The starting design was a 123-residue nanobody that sat against a mostly helical surface of its target, a globin from Paracoccaceae.

Target sequence: MSRPAEIPPPLHPDQVALIEASFTRVLRHKAALADLVYERYFALDPQARGLFPPDLTVQRAKVMQALTSIVRSLHSDADLSRLAEGLARSHQRFGLTGQQYQHMATAIIGALHDSLGAGLTDETRSSWQAAFDRLLPMVSDAQARLDGAD

Starting binder sequence: DVQLVESGGGLVQPGGSLRLSCAASGFTFSEYAMGWFRQAPGKEREFIGAITNLFGSTFYAVSEWGRFTISRDNSKNTLYLQMNSLRPEDTAVYYCAAILIGYITPREYYDYWGQGTLVTVSS

Residues were numbered sequentially along each chain, without an antibody numbering scheme. The binder's CDR2 loop gathered around target E20, offering hydrogen bonds from both backbone and side chains. CDR3 lay across target P13, A17 and L18 and hydrogen-bonded to target D14, while E31 in CDR1 formed a salt bridge with target R28.

All structures, and all judgments of whether a change helped or harmed binding, came from computation rather than measurement. Each variant was made from the current lead, initially the starting design.

## Variant 1: G102F

The change G102F added an aromatic ring to CDR3, where glycine had only grazed target L18. Against the target, this variant was predicted to perform far worse than the current lead. No reliable bound arrangement emerged, so the cause could only be inferred: the loop may have needed glycine's small size or its unusual backbone freedom.

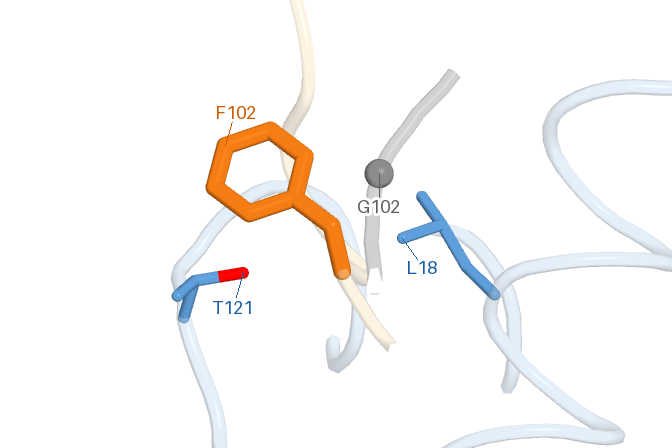
G102F laid onto the earlier pose near target L18 and T121, with the old residue in gray, the new side chain in orange and target residues in blue. Throughout, dashed lines are the polar contacts of just the one model drawn; the text counts only contacts that most of the models share.

## Variant 2: F55D

F55D put an acid in place of a CDR2 ring that lay against target E20, T68, V71 and R72, its backbone hydrogen-bonded to E20. The computed effect was strongly unfavorable for binding, and the variant could not be placed with confidence. Aspartate probably sacrificed a broad nonpolar contact while bringing a repelling charge close to target E20.

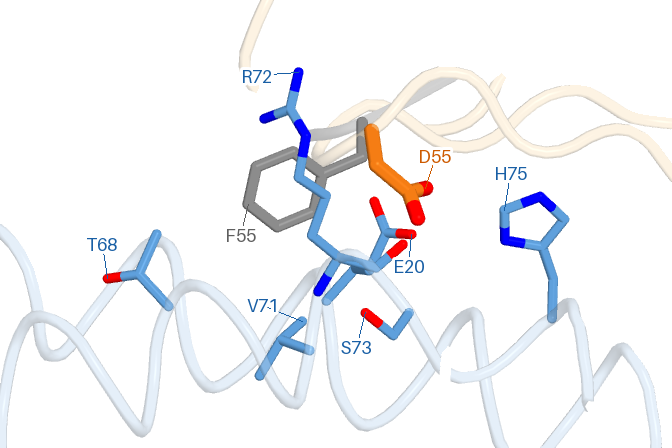
F55D overlaid on the earlier pose, with target E20, T68, V71 and R72.

## Variant 3: F59M

Binder F59, also in CDR2, rested on target P13, V16 and H75. Its change to methionine, F59M, was expected to weaken binding greatly. The variant's position on the target was uncertain. Although methionine preserved the nonpolar character, a flexible chain was apparently a poor substitute for a flat, rigid ring spanning three residues.

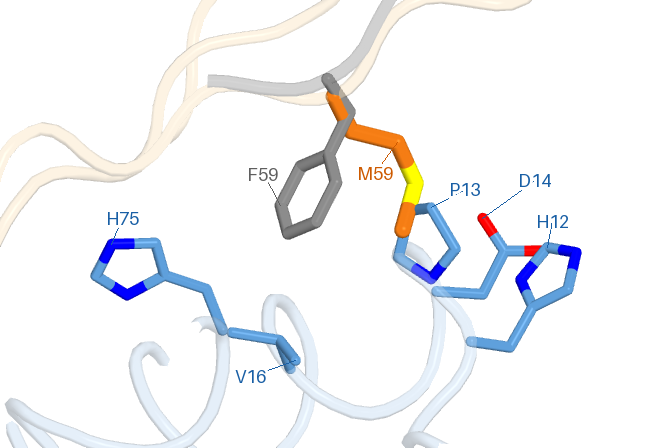
F59M superimposed on the earlier pose beside target P13, V16 and H75.

## Variant 4: T52H

T52H enlarged a CDR2 threonine that touched target A17 and E20 and hydrogen-bonded to the latter. Applied to this binder, it yielded a much looser predicted binder, with no dependable geometry. Threonine's compact pairing of a hydroxyl and a methyl group likely fitted this site in a way that an imidazole ring could not.

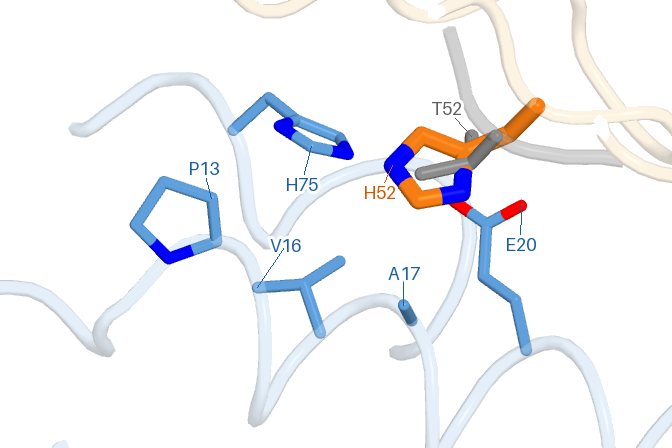
T52H with target P13, V16, A17, E20 and H75.

## Variant 5: L100W

L100W placed tryptophan in CDR3, where leucine made only glancing contact with target A21. The variant performed far worse than the current lead in the prediction, and no trustworthy complex was obtained. So slight a contact did not explain the loss, though the bulky indole may have disturbed the loop's shape.

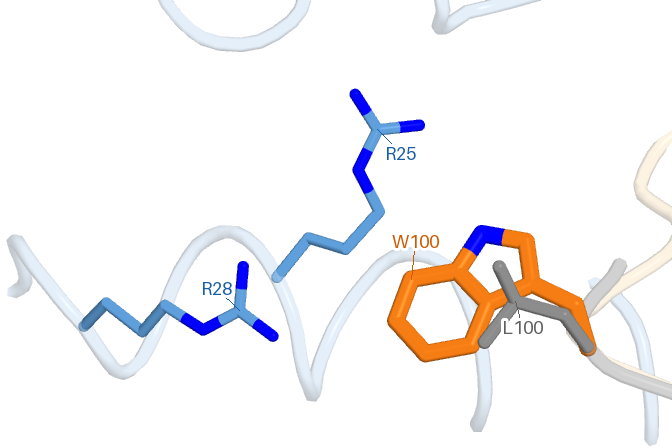
L100W laid onto the earlier pose near target R25 and R28.

## Variant 6: L54Y

In CDR2, L54Y replaced a leucine that leaned on target E20 and L27 and gave E20 a backbone hydrogen bond. The modelled effect on binding was highly unfavorable. New contacts could not be assigned reliably, but a longer, stiffer side chain could have pushed the loop's backbone away from target E20.

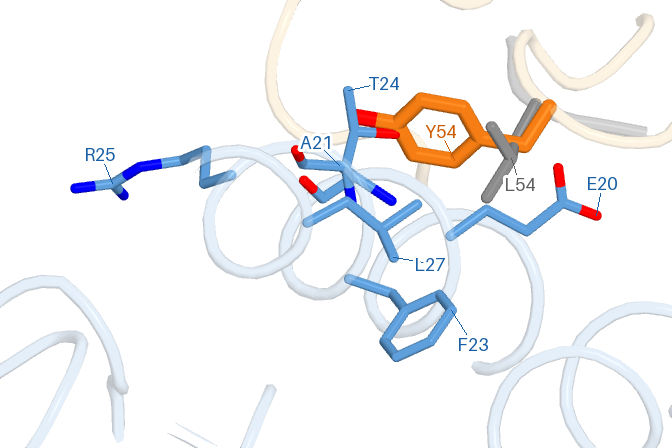
L54Y overlaid on the earlier pose, with target E20, F23, T24 and L27.

## Variant 7: G102S

G102S introduced a small polar side chain at the CDR3 glycine that skirted target L18. It was expected to weaken binding severely, and it left the binding mode unresolved. That serine and phenylalanine both fared so poorly suggested either no room for any side chain or a backbone conformation peculiar to glycine.

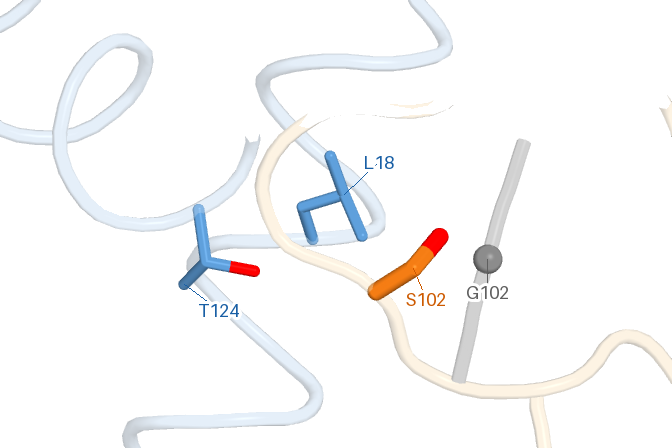
G102S superimposed on the earlier pose near target L18 and T124.

## Variant 8: I104F

Binder I104 in CDR3 nestled against target P13 and A17, with its backbone hydrogen-bonded to target D14. The change I104F yielded a far looser binder by computation, without a convincing placement. The ring was perhaps too large to lie against the helix while keeping that backbone bond within reach.

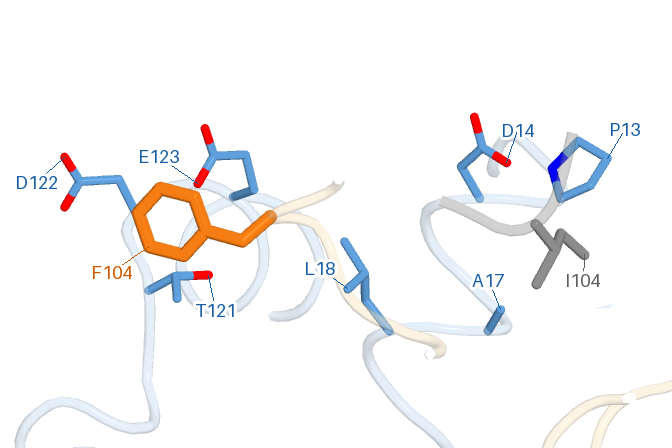
I104F laid onto the earlier pose beside target P13, D14, A17 and L18.

## Variant 9: I101Y

I101Y substituted tyrosine for a CDR3 isoleucine whose only steady partner was target R25. Against the target, this variant was predicted to perform better than the starting design, and it became the current lead.

The tyrosine lay on target L18, A21 and S22 and hydrogen-bonded to target T124 and the backbone of G119. Its ring could cover one helix while its hydroxyl reached a second segment of the globin. That combination probably outweighed losing the R25 contact and the contact between binder L54 and target L27.

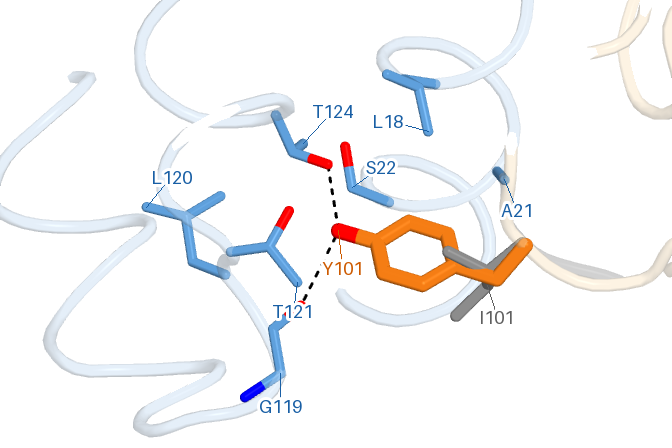
I101Y with target L18, A21, S22, G119 and T124.

## Variant 10: N53P

With I101Y in place, N53P altered a CDR2 asparagine that hydrogen-bonded to target T24. The predicted effect was very unfavorable for binding. Proline touched target E20 and A21 but gave up the hydrogen bond. Binder F59 also parted from target V16, and binder Y103 from target L18, suggesting that the constrained backbone had shifted the nanobody's seating.

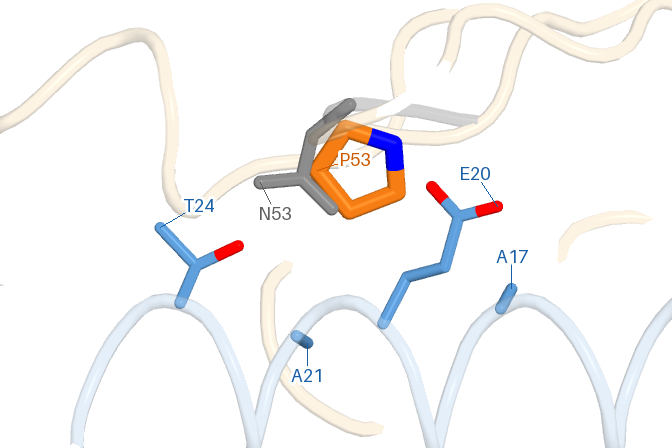
N53P with target A17, E20, A21 and T24.

## Variant 11: A33P

A33P changed a CDR1 alanine that had no lasting contact with the target. It was expected to weaken binding sharply. Proline reached target A17, but binder Y101 lost its hold on target A21 and S22. The added contact seemed to come at the expense of a more valuable fit in CDR3.

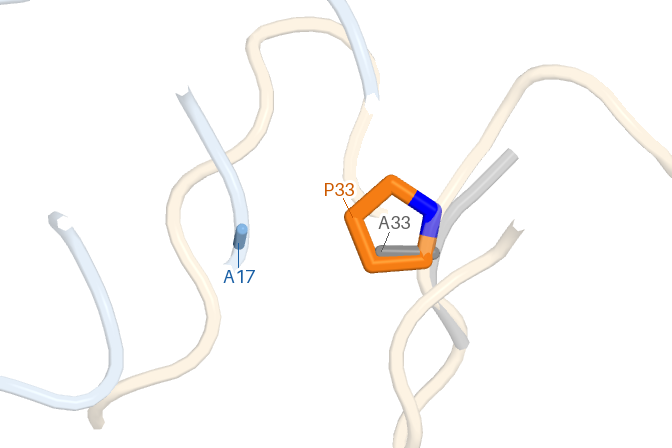
A33P beside target A17.

## Variant 12: Y103M

Y103M removed a CDR3 ring that lay among target D14, L18 and E123. Applied to the current lead, it yielded a much looser modelled binder whose placement was unreliable. Tyrosine, with a broad face and a polar tip, plausibly suited this mixed nonpolar and acidic patch better than methionine did.

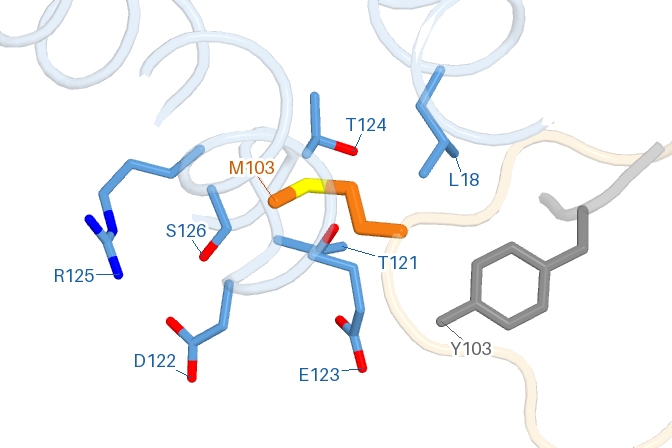
Y103M overlaid on the earlier pose near target L18, T121, E123 and T124.

## Variant 13: P106S

P106S exchanged a CDR3 proline, which made no persistent target contact, for serine. The variant was predicted to outperform the current lead and succeeded it, carrying I101Y along. Serine made no steady contact either, and binder Y101 ceased to touch target S22, so the contacts did not explain the gain. Releasing proline's backbone constraint may have let the loop settle more comfortably.

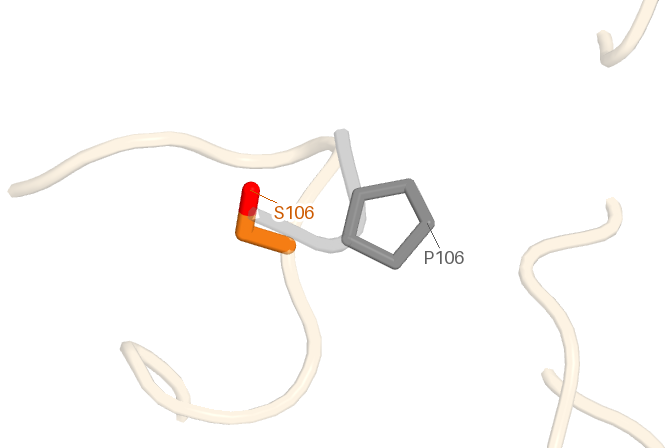
P106S, with no target residue near enough to be drawn.

## Variant 14: T105I

Binder T105 in CDR3 pressed against target D14 and hydrogen-bonded to it through both backbone and side chain. For T105I, the computed effect was unfavorable for binding. Isoleucine retained the backbone bond and touched target H12, but had no hydroxyl for the second bond. The new packing apparently did not repay the loss of a polar partner for the carboxylate.

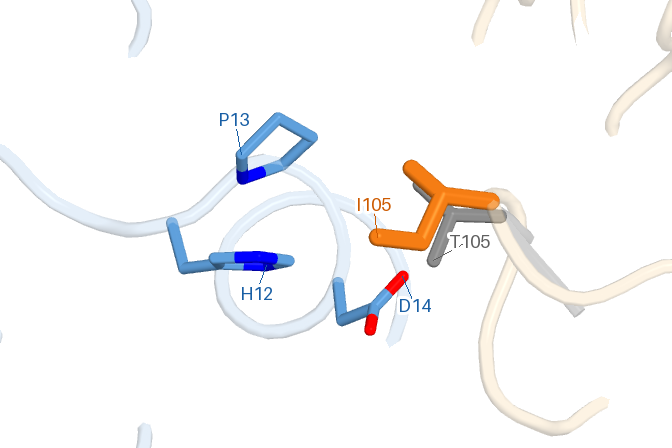
T105I with target H12, P13 and D14.

## Variant 15: S57R

S57R lengthened a CDR2 serine that hydrogen-bonded to target E20 and H75 and rested against H75. The change was expected to improve binding, and it joined I101Y and P106S in the current lead.

Arginine kept both interactions with target H75 and added a hydrogen bond to the backbone of target R72. The bond to E20 disappeared, as did the contact of binder F55 with target T68. Longer reach likely made the trade worthwhile, perhaps helped by a positive charge near the acidic E20.

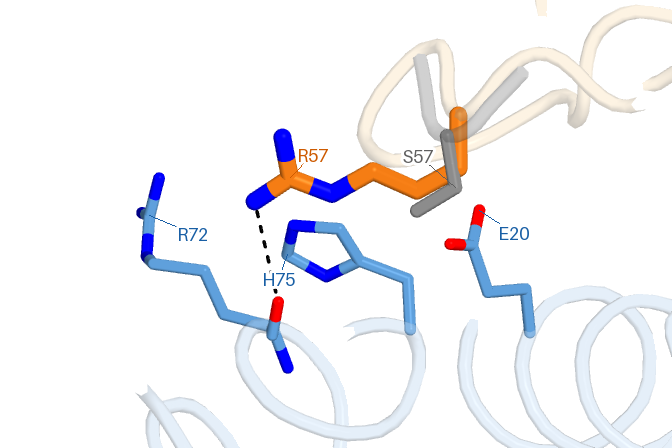
S57R with target E20, R72 and H75.

## Variant 16: T52N

T52N put an amide in place of the CDR2 threonine that contacted target A17 and hydrogen-bonded to target E20. It yielded a far looser predicted binder. Asparagine still touched E20 but lost the bond and the A17 contact. Binder F55 also lost its backbone bond and packing with E20, and binder R57 its bond to target H75. Taken with T52H, this suggested that threonine's exact shape helped position the whole loop.

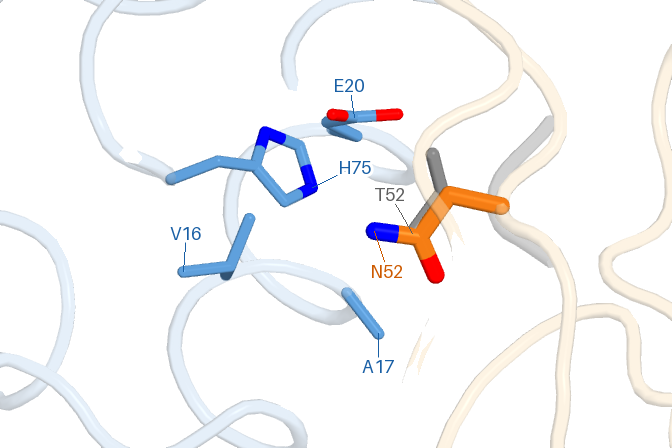
T52N with target V16, A17, E20 and H75.

## Variant 17: R57Y

R57Y replaced the recently acquired arginine, which lay against target H75 and hydrogen-bonded to it and to the backbone of target R72. This variant was modelled as performing worse than the current lead. Tyrosine touched both residues and kept the backbone bond, but lacked the bond to H75 that serine and arginine had shared. That loss, possibly with the loss of charge, was the likely cost.

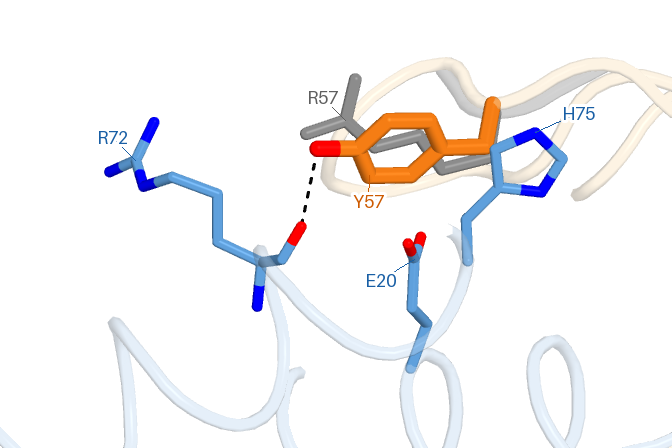
R57Y with target E20, R72 and H75.

## Variant 18: I104L

I104L moved a methyl branch in the CDR3 residue that sat on target P13 and A17 and bonded through its backbone to target D14. The predicted effect was strongly unfavorable for binding. Leucine preserved those interactions and added packing against D14, while binder N53 gained a hydrogen bond to the backbone of target A21. However, binder Y101 lost its contact with A21 and its bonds to target G119 and T124. As with I104F, a differently shaped side chain probably displaced CDR3.

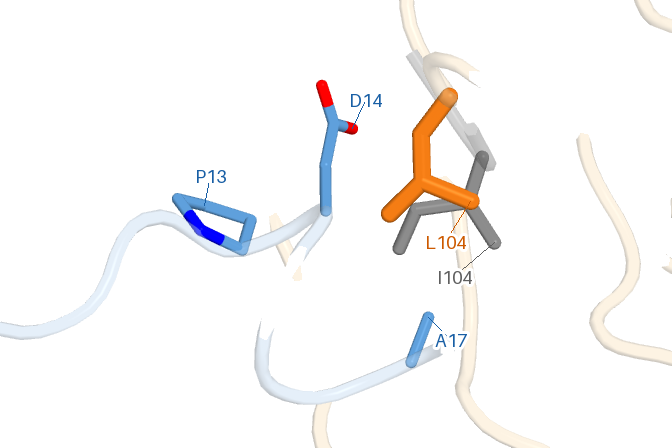
I104L with target P13, D14 and A17.

## The resulting design and the target's preferences

The best design overall carried I101Y, P106S and S57R. It was predicted to bind far better than the starting design, with a confidently modelled interface.

Final binder sequence: DVQLVESGGGLVQPGGSLRLSCAASGFTFSEYAMGWFRQAPGKEREFIGAITNLFGRTFYAVSEWGRFTISRDNSKNTLYLQMNSLRPEDTAVYYCAAILYGYITSREYYDYWGQGTLVTVSS

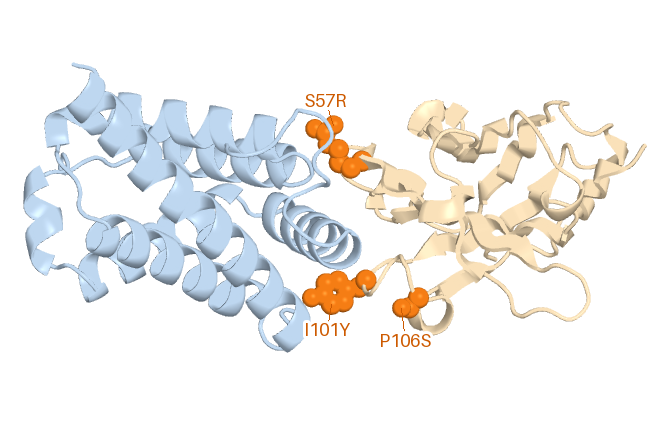
The whole final complex, with the target in pale blue, the binder in pale orange and the side chains that differ from the start as orange spheres.

The predictions favored a binder that supplied well-placed hydrogen bonds to two target acids. Target E20 was held by binder T52 and the backbones of L54 and F55, and target D14 by binder T105 and the backbone of I104. Threonine was preferred to the alternatives tried at both 52 and 105.

Around these anchors, the favored binder had leucine at 54, phenylalanine at 55 and 59, tyrosine at 103 and isoleucine at 104, apparently for their shapes as much as their nonpolar surfaces. Predicted binding benefited from long side chains able both to pack and to hydrogen-bond: tyrosine at 101, reaching target G119 and T124, and arginine at 57, reaching target R72 and H75. Binder N53 kept its bond to target T24, and the salt bridge from binder E31 to target R28 persisted, although its importance went untested.

Binder positions with little or no contact mattered too, with glycine favored at 102 and serine over proline at 106. The predictions argued against extra bulk at 52, 54, 100 or 104, an acid at 55, methionine in place of the rings at 59 and 103, and proline at 33 or 53. They also disfavored changes, even as modest as I104L, that gained a local contact while unseating binder Y101.